Designing a nanobody against a Leptospira STAS domain-containing protein

The target is a STAS domain-containing protein from Leptospira.

Target sequence: MVVSFDEVAFEELKSVLALVFYQFNLHVKINLSRVKILPLPVAMKLLSFGFDLRLKSRTLVIEGASVSFKKLIRFYRMDRAILIL

Starting nanobody, numbered sequentially rather than by an antibody scheme: QVQLQESGGGLVQAGGSLRLSCAASGSTISNQIAGWYRQAPGKQREFVAISLGGLSPAAGSVKGRFTISRDNAKNTVYLQMNSLEPEDTAVYYCNVFIGEGRYWGQGTQVTVSA

Here is the predicted structure of the unmutated complex.
């Protein structure tokens, strides 16, 4: 399941993630290549989503992660749960 | 090849209702994330509501007033807008996620007068 964003509002993110979590039983790729700024609440929701998918034996794949988002993933020790492309 | 055609916009008094329609052609949308976004003059496009299956999450500003629904036989997504407020004035866009792409309609104007 692939979802692409140009700009990420927290309410949109929560809604999309809920749909892809409950309505599909697939691995999830999120493409952030067109996103200039990833707000911290959005980044934290993505980390939490990666953990939730892992509990269901699904993988979160991130394309176009910023340097700061990659550092955040490593800080929280999520680099084995979230695949960075 | 995917085309989305919105309809149902117009001028309505505050407190009134409108129903927007989005008819899709070129692909079946029954198993795809589909919904509505809006853009007021001078503002960024904002999320209104999306749906798939039995779930239809919506933005807090429209929760309880706007209801998204579908007619899969007509390959169509609806937005029922009740208790309209002047702040709901915007161009409303249909959007569908198909494969790795997002598809947008041309938009329909909704104007809510005080």
């Amino acid at each position: 399941m692939v979802v692409s964003f140009d700009e990420v509002a927290f309410e949109e993110l929560k809604s999309v993630l809920a749909l892809v979590f409950y309505q599909f039983n697939l691995h999830v790729k999120i493409n952030l290549s067109r996103v200039k700024i990833l707000p911290l609440p959005v980044a934290m929701k993505l980390l939490s989503f990666g953990f939730d998918l892992r509990l269901k034996s699904r993988t979160l794949v991130i394309e176009g992660a910023s340097v700061s988002f990659k550092k955040l993933i490593r800080f929280y020790r999520m680099d084995r749960a979230i695949l960075i492309l | 090849q995917v085309q989305l055609q919105e309809s149902g916009g117009g001028l309505v008094q505050a407190g009134g209702s409108l129903r927007l329609s989005c008819a899709a052609s070129g692909s079946t949308i029954s198993n795809q994330i589909a919904g509505w976004y809006r853009q007021a003059p001078g503002k960024q496009r904002e999320f209104v509501a999306i749906s798939l299956g039995g779930l239809s999450p919506a933005a807090g500003s429209v929760k309880g007033r706007f209801t998204i629904s579908r007619d899969n036989a007509k390959n169509t997504v609806y937005l029922q807008m009740n208790s309209l407020e002047p702040e709901d004035t915007a161009v409303y866009y249909c959007n569908v996620f198909i494969g790795e792409g997002r598809y947008w309609g041309q938009g329909t104007q909704v104007t809510v007068s005080a």

All structures and outcomes here come from computed predictions, not from measurements.

Round 1. Two replacements go into the binder: S to Y at position 51 in CDR2, and G to V at position 99 in CDR3. Computed binding goes down sharply. S51 only grazes target L19, as G99 does target V2, and the variant cannot be placed reliably on the target. One or both sites may lack room for a larger residue. The starting design remains the baseline.

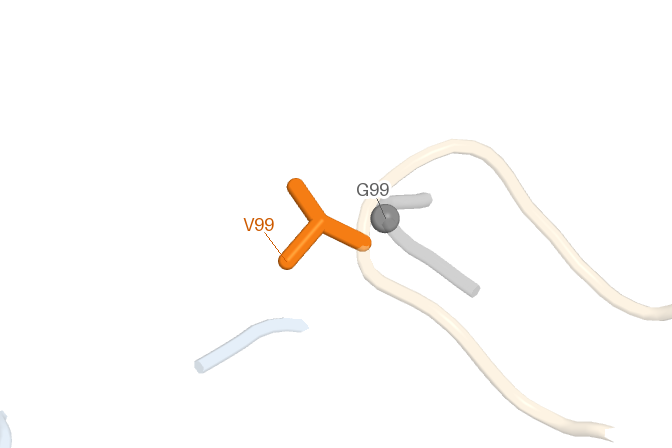
G to V at binder position 99, with no target residue near enough to draw; close-ups show old side chains in gray, new ones in orange and target residues in blue. These views use one predicted model apiece and draw its polar contacts as dashes; a bond that most other predictions lack is treated as absent in the text.

Round 2. R to N at position 102, in CDR3, is predicted to weaken binding greatly. R102 forms a salt bridge with target E12, and with asparagine there the model finds no convincing complex. A short, neutral amide has neither the reach nor the charge of arginine, so losing that pairing is the likely cause.

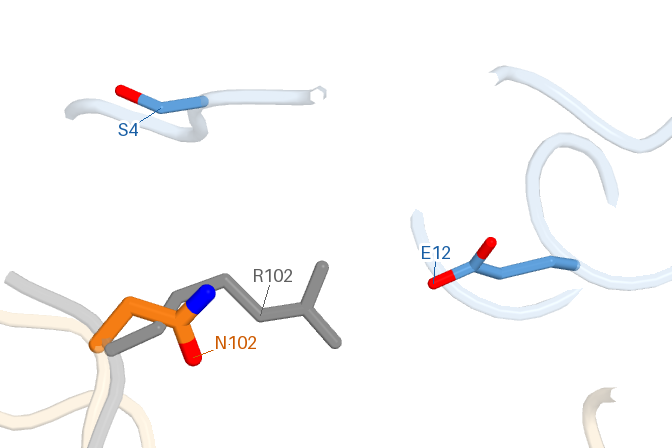
R to N at binder position 102, with target S4 and E12.

Round 3. L to A at position 52, in CDR2, leaves predicted binding about level, so the baseline keeps its leucine. L52 lies against target L19, Q23 and F24, while alanine retains L19 and F24. Meanwhile binder I33 picks up target F24, and the backbone of binder G54 hydrogen-bonds to target Q23, which may offset the lost packing.

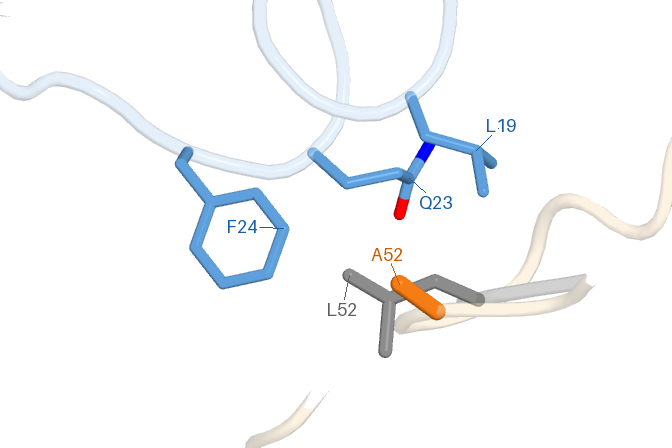
L to A at binder position 52, beside target L19, Q23 and F24.

Round 4. I to K at position 33 in CDR1, together with L to Y at position 55 in CDR2, gives a large predicted loss. Both original residues touch target L19, and L55 also meets target Y22 and Q23. No dependable binding mode remains. A charge beside this hydrophobic patch could be costly, as could a bulky ring, and the round does not separate them.

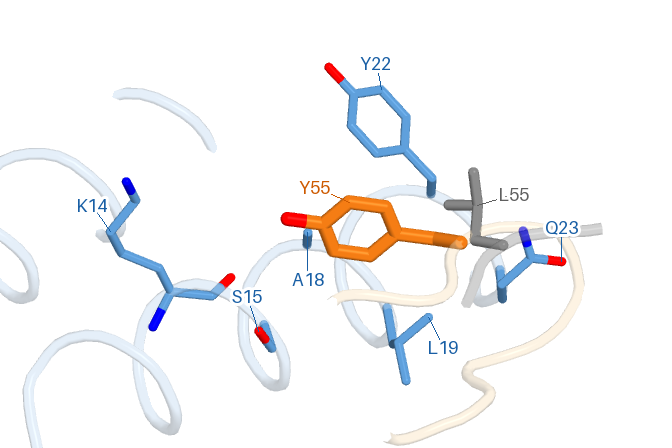
L to Y at binder position 55, with target residues including L19, Y22 and Q23.

Round 5. F to I at position 97, in CDR3, is predicted to impair binding severely. F97 rests against V3 on a target strand, whereas the variant has no well-defined placement. Isoleucine is also hydrophobic, so the site probably needs more than that, perhaps the reach or flat face of a ring.

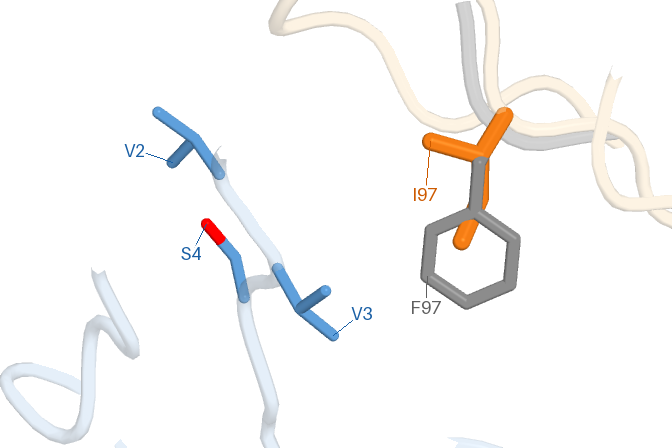
F to I at binder position 97, near target V2, V3 and S4.

Round 6. With A to N at position 58 in CDR2 and R to L at position 102, computed binding goes far down. A58 merely brushes target E11, while R102 supplies the salt bridge to target E12, which leucine cannot make. The new complex is too uncertain to read. Given round 2, losing arginine could be explanation enough, though N58 may contribute.

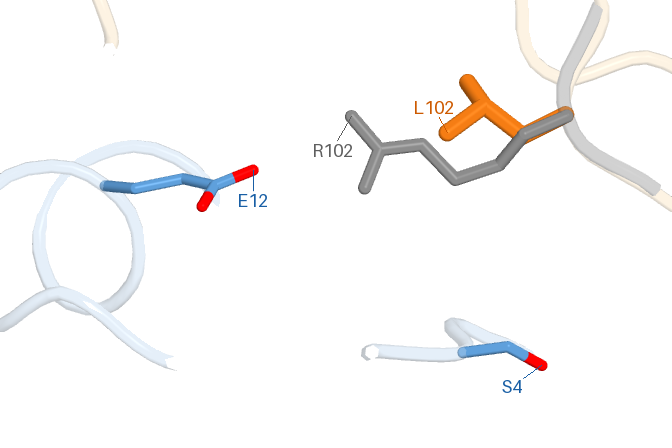
R to L at binder position 102, with target S4 and E12.

Round 7. F to W at position 97 brings a predicted gain and becomes the baseline. Tryptophan keeps the contact with target V3 and adds a hydrogen bond to the backbone of target S4. Its indole offers an aromatic face plus an NH donor that phenylalanine lacks, a combination that plausibly suits a strand with an available backbone carbonyl.

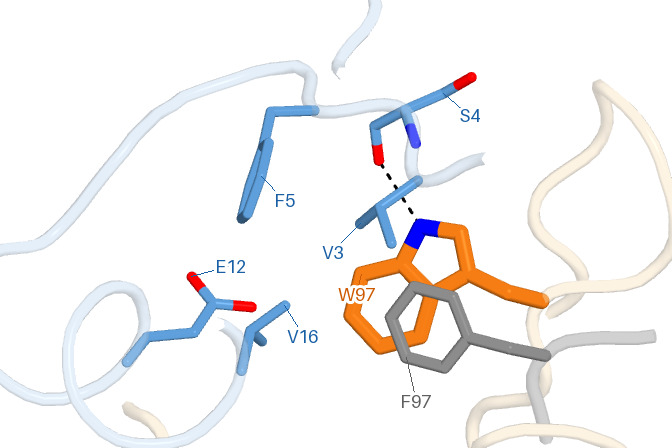
F to W at binder position 97, among target V3, S4, F5, E12 and V16.

Round 8. The variant with L to F at position 52 and G to Y at position 53, both in CDR2, is predicted to bind far more weakly. In the baseline, L52 contacts target L19 and Q23, and G53 just skims Q23. The model cannot settle on a complex. Adjacent rings may crowd the target helix, or the loop may need glycine's flexibility.

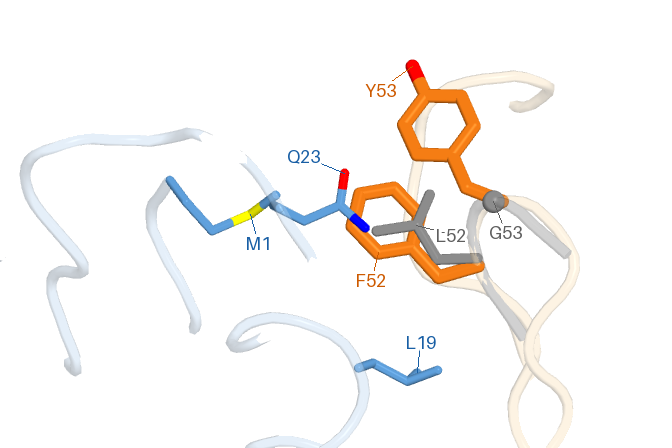
L to F at binder position 52 and G to Y at 53, with target M1, L19 and Q23.

Round 9. P to Y at position 57 in CDR2 and W to Y at position 97 produce a large predicted loss. P57 sits against target S15 and L19, and W97 engages target V3 and S4. There is no trustworthy structure for the variant. Tyrosine at 97 may put its donor in the wrong place for the strand, but removing proline could also alter CDR2.

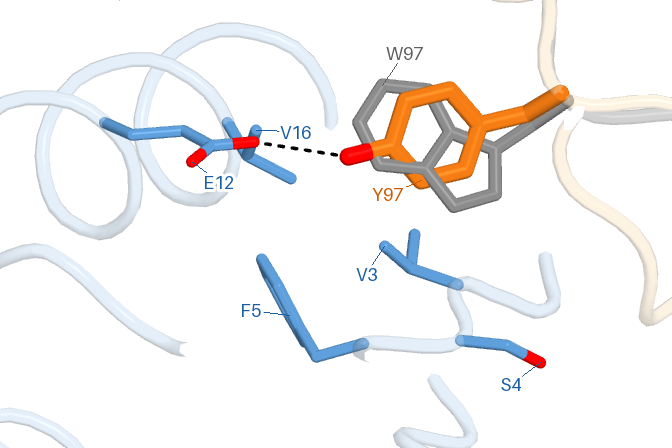
W to Y at binder position 97, among target V3, S4, F5, E12 and V16.

Round 10. I to K at position 50 in CDR2, paired with G to Q at position 99, is predicted to weaken binding drastically. I50 covers S15, V16 and L19 on the target helix, while G99 hardly reaches target V2. No clear binding mode survives. Burying lysine on that largely nonpolar surface looks costly, although this round also removes G99, as round 1 does.

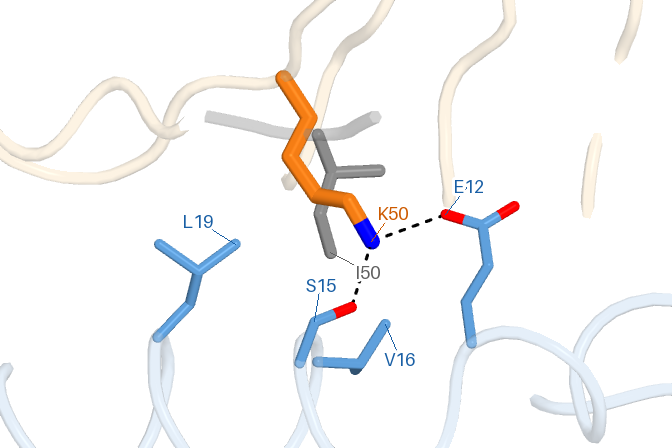
I to K at binder position 50, facing target E12, S15, V16 and L19.

Round 11. After G to Q at position 53 and R to Q at position 102, computed binding goes down steeply. G53 has only a glancing contact with target Q23, R102 pairs with target E12, and the variant's placement is unresolved. Glutamine is longer than asparagine but still neutral, so the result fits a need for charge at 102 without clearing Q53.

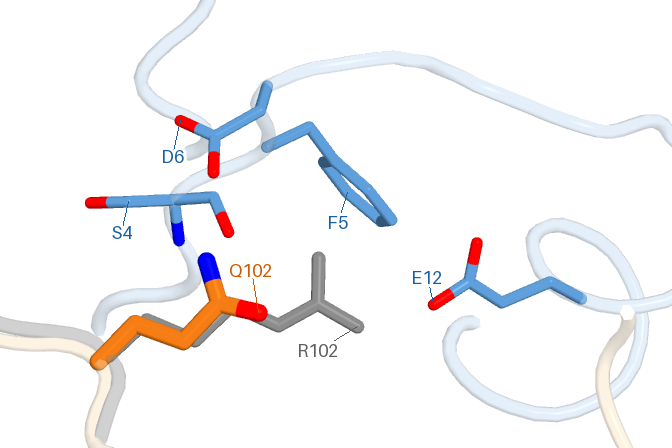
R to Q at binder position 102, near target S4, F5, D6 and E12.

Round 12. W to R at position 97 and R to W at position 102 are together predicted to impair binding heavily. The swap removes the indole from target V3 and S4 and the arginine from target E12, leaving no credible complex. Composition and net charge are unchanged, which suggests that the location of each group is what matters.

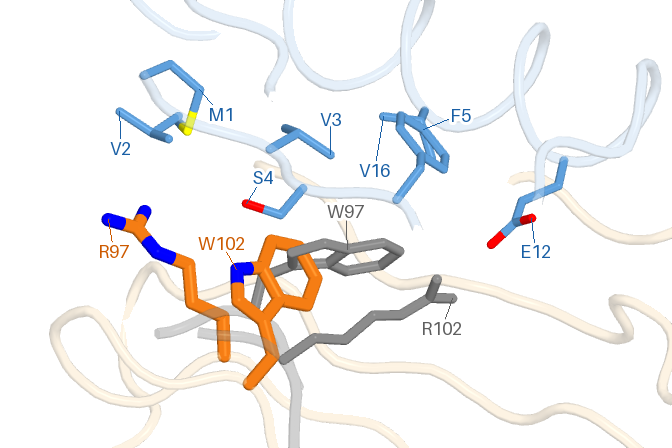
W to R at binder position 97 and R to W at 102, with target residues including V3, S4 and E12.

Round 13. S to A at position 56 and A to G at position 58, both in CDR2, give a predicted loss. Neither residue at 56 contacts the target steadily, and 58 trades a faint touch on target E11 for one on S15. Elsewhere, binder I33 and L55 lose target L19, and binder G60 loses its backbone hydrogen bond to target E11. The effect seems indirect, perhaps through a looser loop.

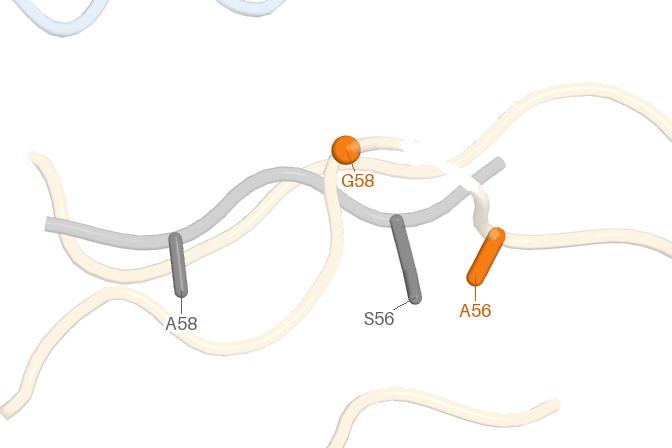
S to A at binder position 56 and A to G at 58, with no target residue near enough to draw.

Round 14. Combining P to G at position 57 with W to Y at position 97 sends computed binding far down. P57's contacts with target S15 and L19, and W97's with target V3 and S4, give way to an uncertain arrangement. Y97 is shared with round 9, making it a suspect, but both rounds also remove the proline.

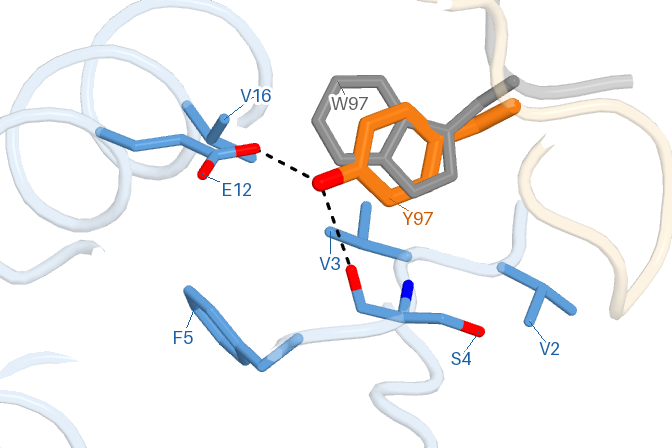
W to Y at binder position 97, with target residues including V2, V3, S4 and F5.

Round 15. I to V at position 50 and P to Y at position 57 are predicted to strengthen binding, and both join the baseline. Valine retains target S15, V16 and L19. Tyrosine keeps target S15 and L19 and adds A18, although binder I33 and L55 lose L19. The ring's wider coverage of the helix may help, but neither replacement is tested alone. Tolerance of Y57 here also points toward Y97 as the problem in round 9.

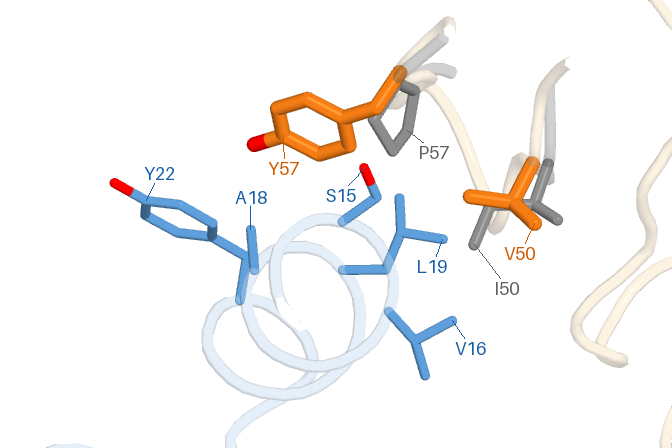
I to V at binder position 50 and P to Y at 57, along target S15, V16, A18, L19 and Y22.

Round 16. V to N at position 50 and E to T at position 100, in CDR3, make little predicted difference and are not kept. N50 exchanges valine's packing for a hydrogen bond to target S15. T100 preserves a backbone hydrogen bond to target S4, dropping both a salt bridge with target K29 and a like-charge approach to target E63. Binder L52 gains target V20, and binder Y57 trades target L19 for K14. These changes may roughly cancel.

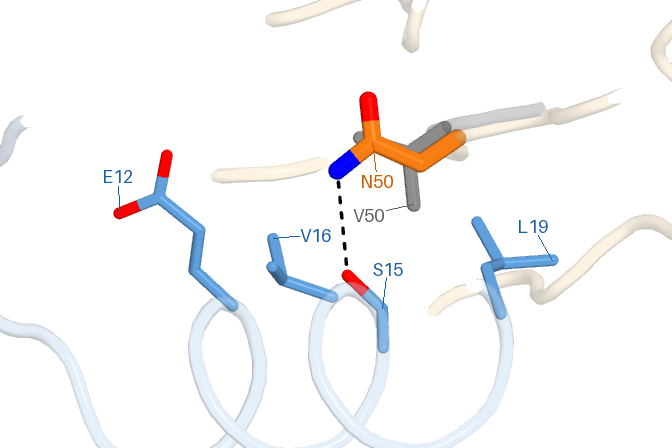
V to N at binder position 50, facing target E12, S15, V16 and L19.

Round 17. With L to A at position 52 and L to S at position 55, the nanobody is predicted to bind more tightly, and this becomes the baseline. Position 52 keeps target L19 and exchanges Q23 for F24. Position 55 leaves target Y22 to lie against Q23 and hydrogen-bond to it. Binder I33 also gains target F24, and binder R102 adds a salt bridge to target D6. Since A52 alone is neutral in round 3, the gain may depend on S55 or on the intervening replacements.

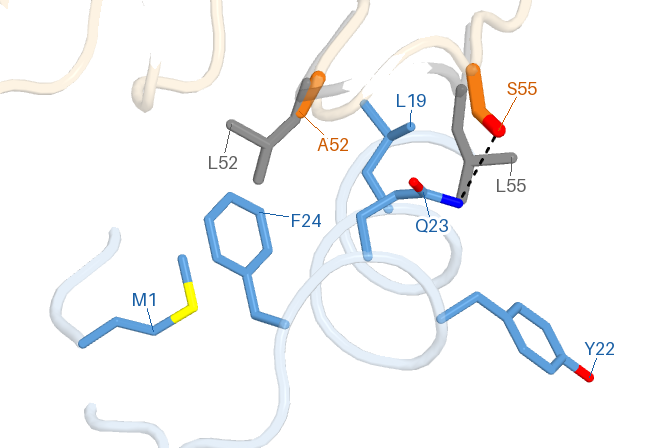
L to A at binder position 52 and L to S at 55, with target M1, L19, Y22, Q23 and F24.

Round 18. V to Y at position 50 and S to W at position 56 cause a large predicted loss. V50 fits against target S15, V16 and L19, while S56 scarcely meets L19. The variant finds no reliable fit. Tyrosine may be too large for a site that accepts isoleucine, valine and asparagine, or tryptophan may disturb the loop.

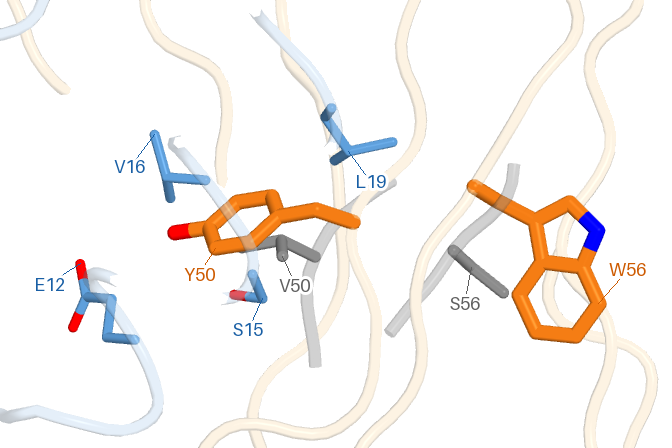
V to Y at binder position 50 and S to W at 56, with target E12, S15, V16 and L19.

Round 19. S to R at position 55 leaves computed binding essentially unchanged, so serine stays. Arginine gives up the hydrogen bond to target Q23 but stretches across target L19, Y22 and Q23. Packing by its long side chain plausibly makes up for the lost bond.

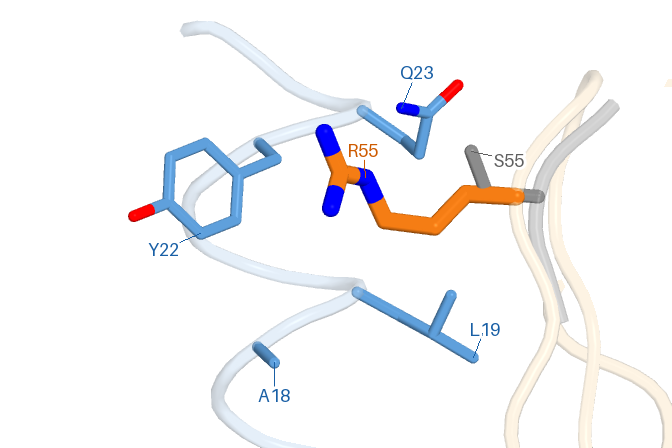
S to R at binder position 55, beside target A18, L19, Y22 and Q23.

The best design is the one from round 17, carrying V50, A52, S55, Y57 and W97. It is predicted to bind far more tightly than the starting nanobody, with a confidently modelled interface.

Final sequence: QVQLQESGGGLVQAGGSLRLSCAASGSTISNQIAGWYRQAPGKQREFVAVSAGGSSYAAGSVKGRFTISRDNAKNTVYLQMNSLEPEDTAVYYCNVWIGEGRYWGQGTQVTVSA

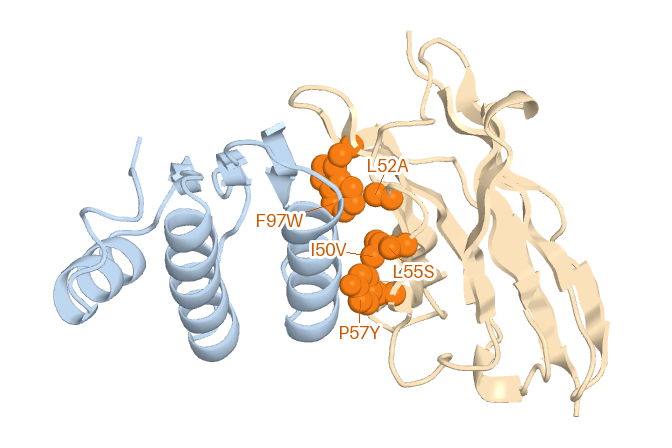
The whole final complex, with the target in pale blue, the binder in pale orange and side chains that differ from the start as orange spheres.

In CDR3, the predictions favor tryptophan at binder position 97, to cover target V3 and hydrogen-bond to the S4 backbone, and arginine at 102, to pair with target D6 and E12. These are the best-supported preferences, because single replacements test both sites. Binder E100 meets target V2 and K29 but appears more negotiable.

Along the target helix, the favored binder has a compact residue at 50, tyrosine at 57 over target S15, A18 and L19, and alanine at 52 joining binder I33 against target F24. Position 55 can reach target Q23 with either serine or arginine. These preferences rest mostly on paired replacements. Binder framework residues Y37, F47 and G60 hold the region around target E11, E12 and S15, though none is varied.

The predictions argue against a neutral residue at binder position 102 and against isoleucine, tyrosine or arginine at 97, with the last two seen only in pairs. Paired replacements also cast doubt on lysine at 33 or 50, aromatic bulk at 50 to 53, 55 or 56, and giving up G53, A58 or G99.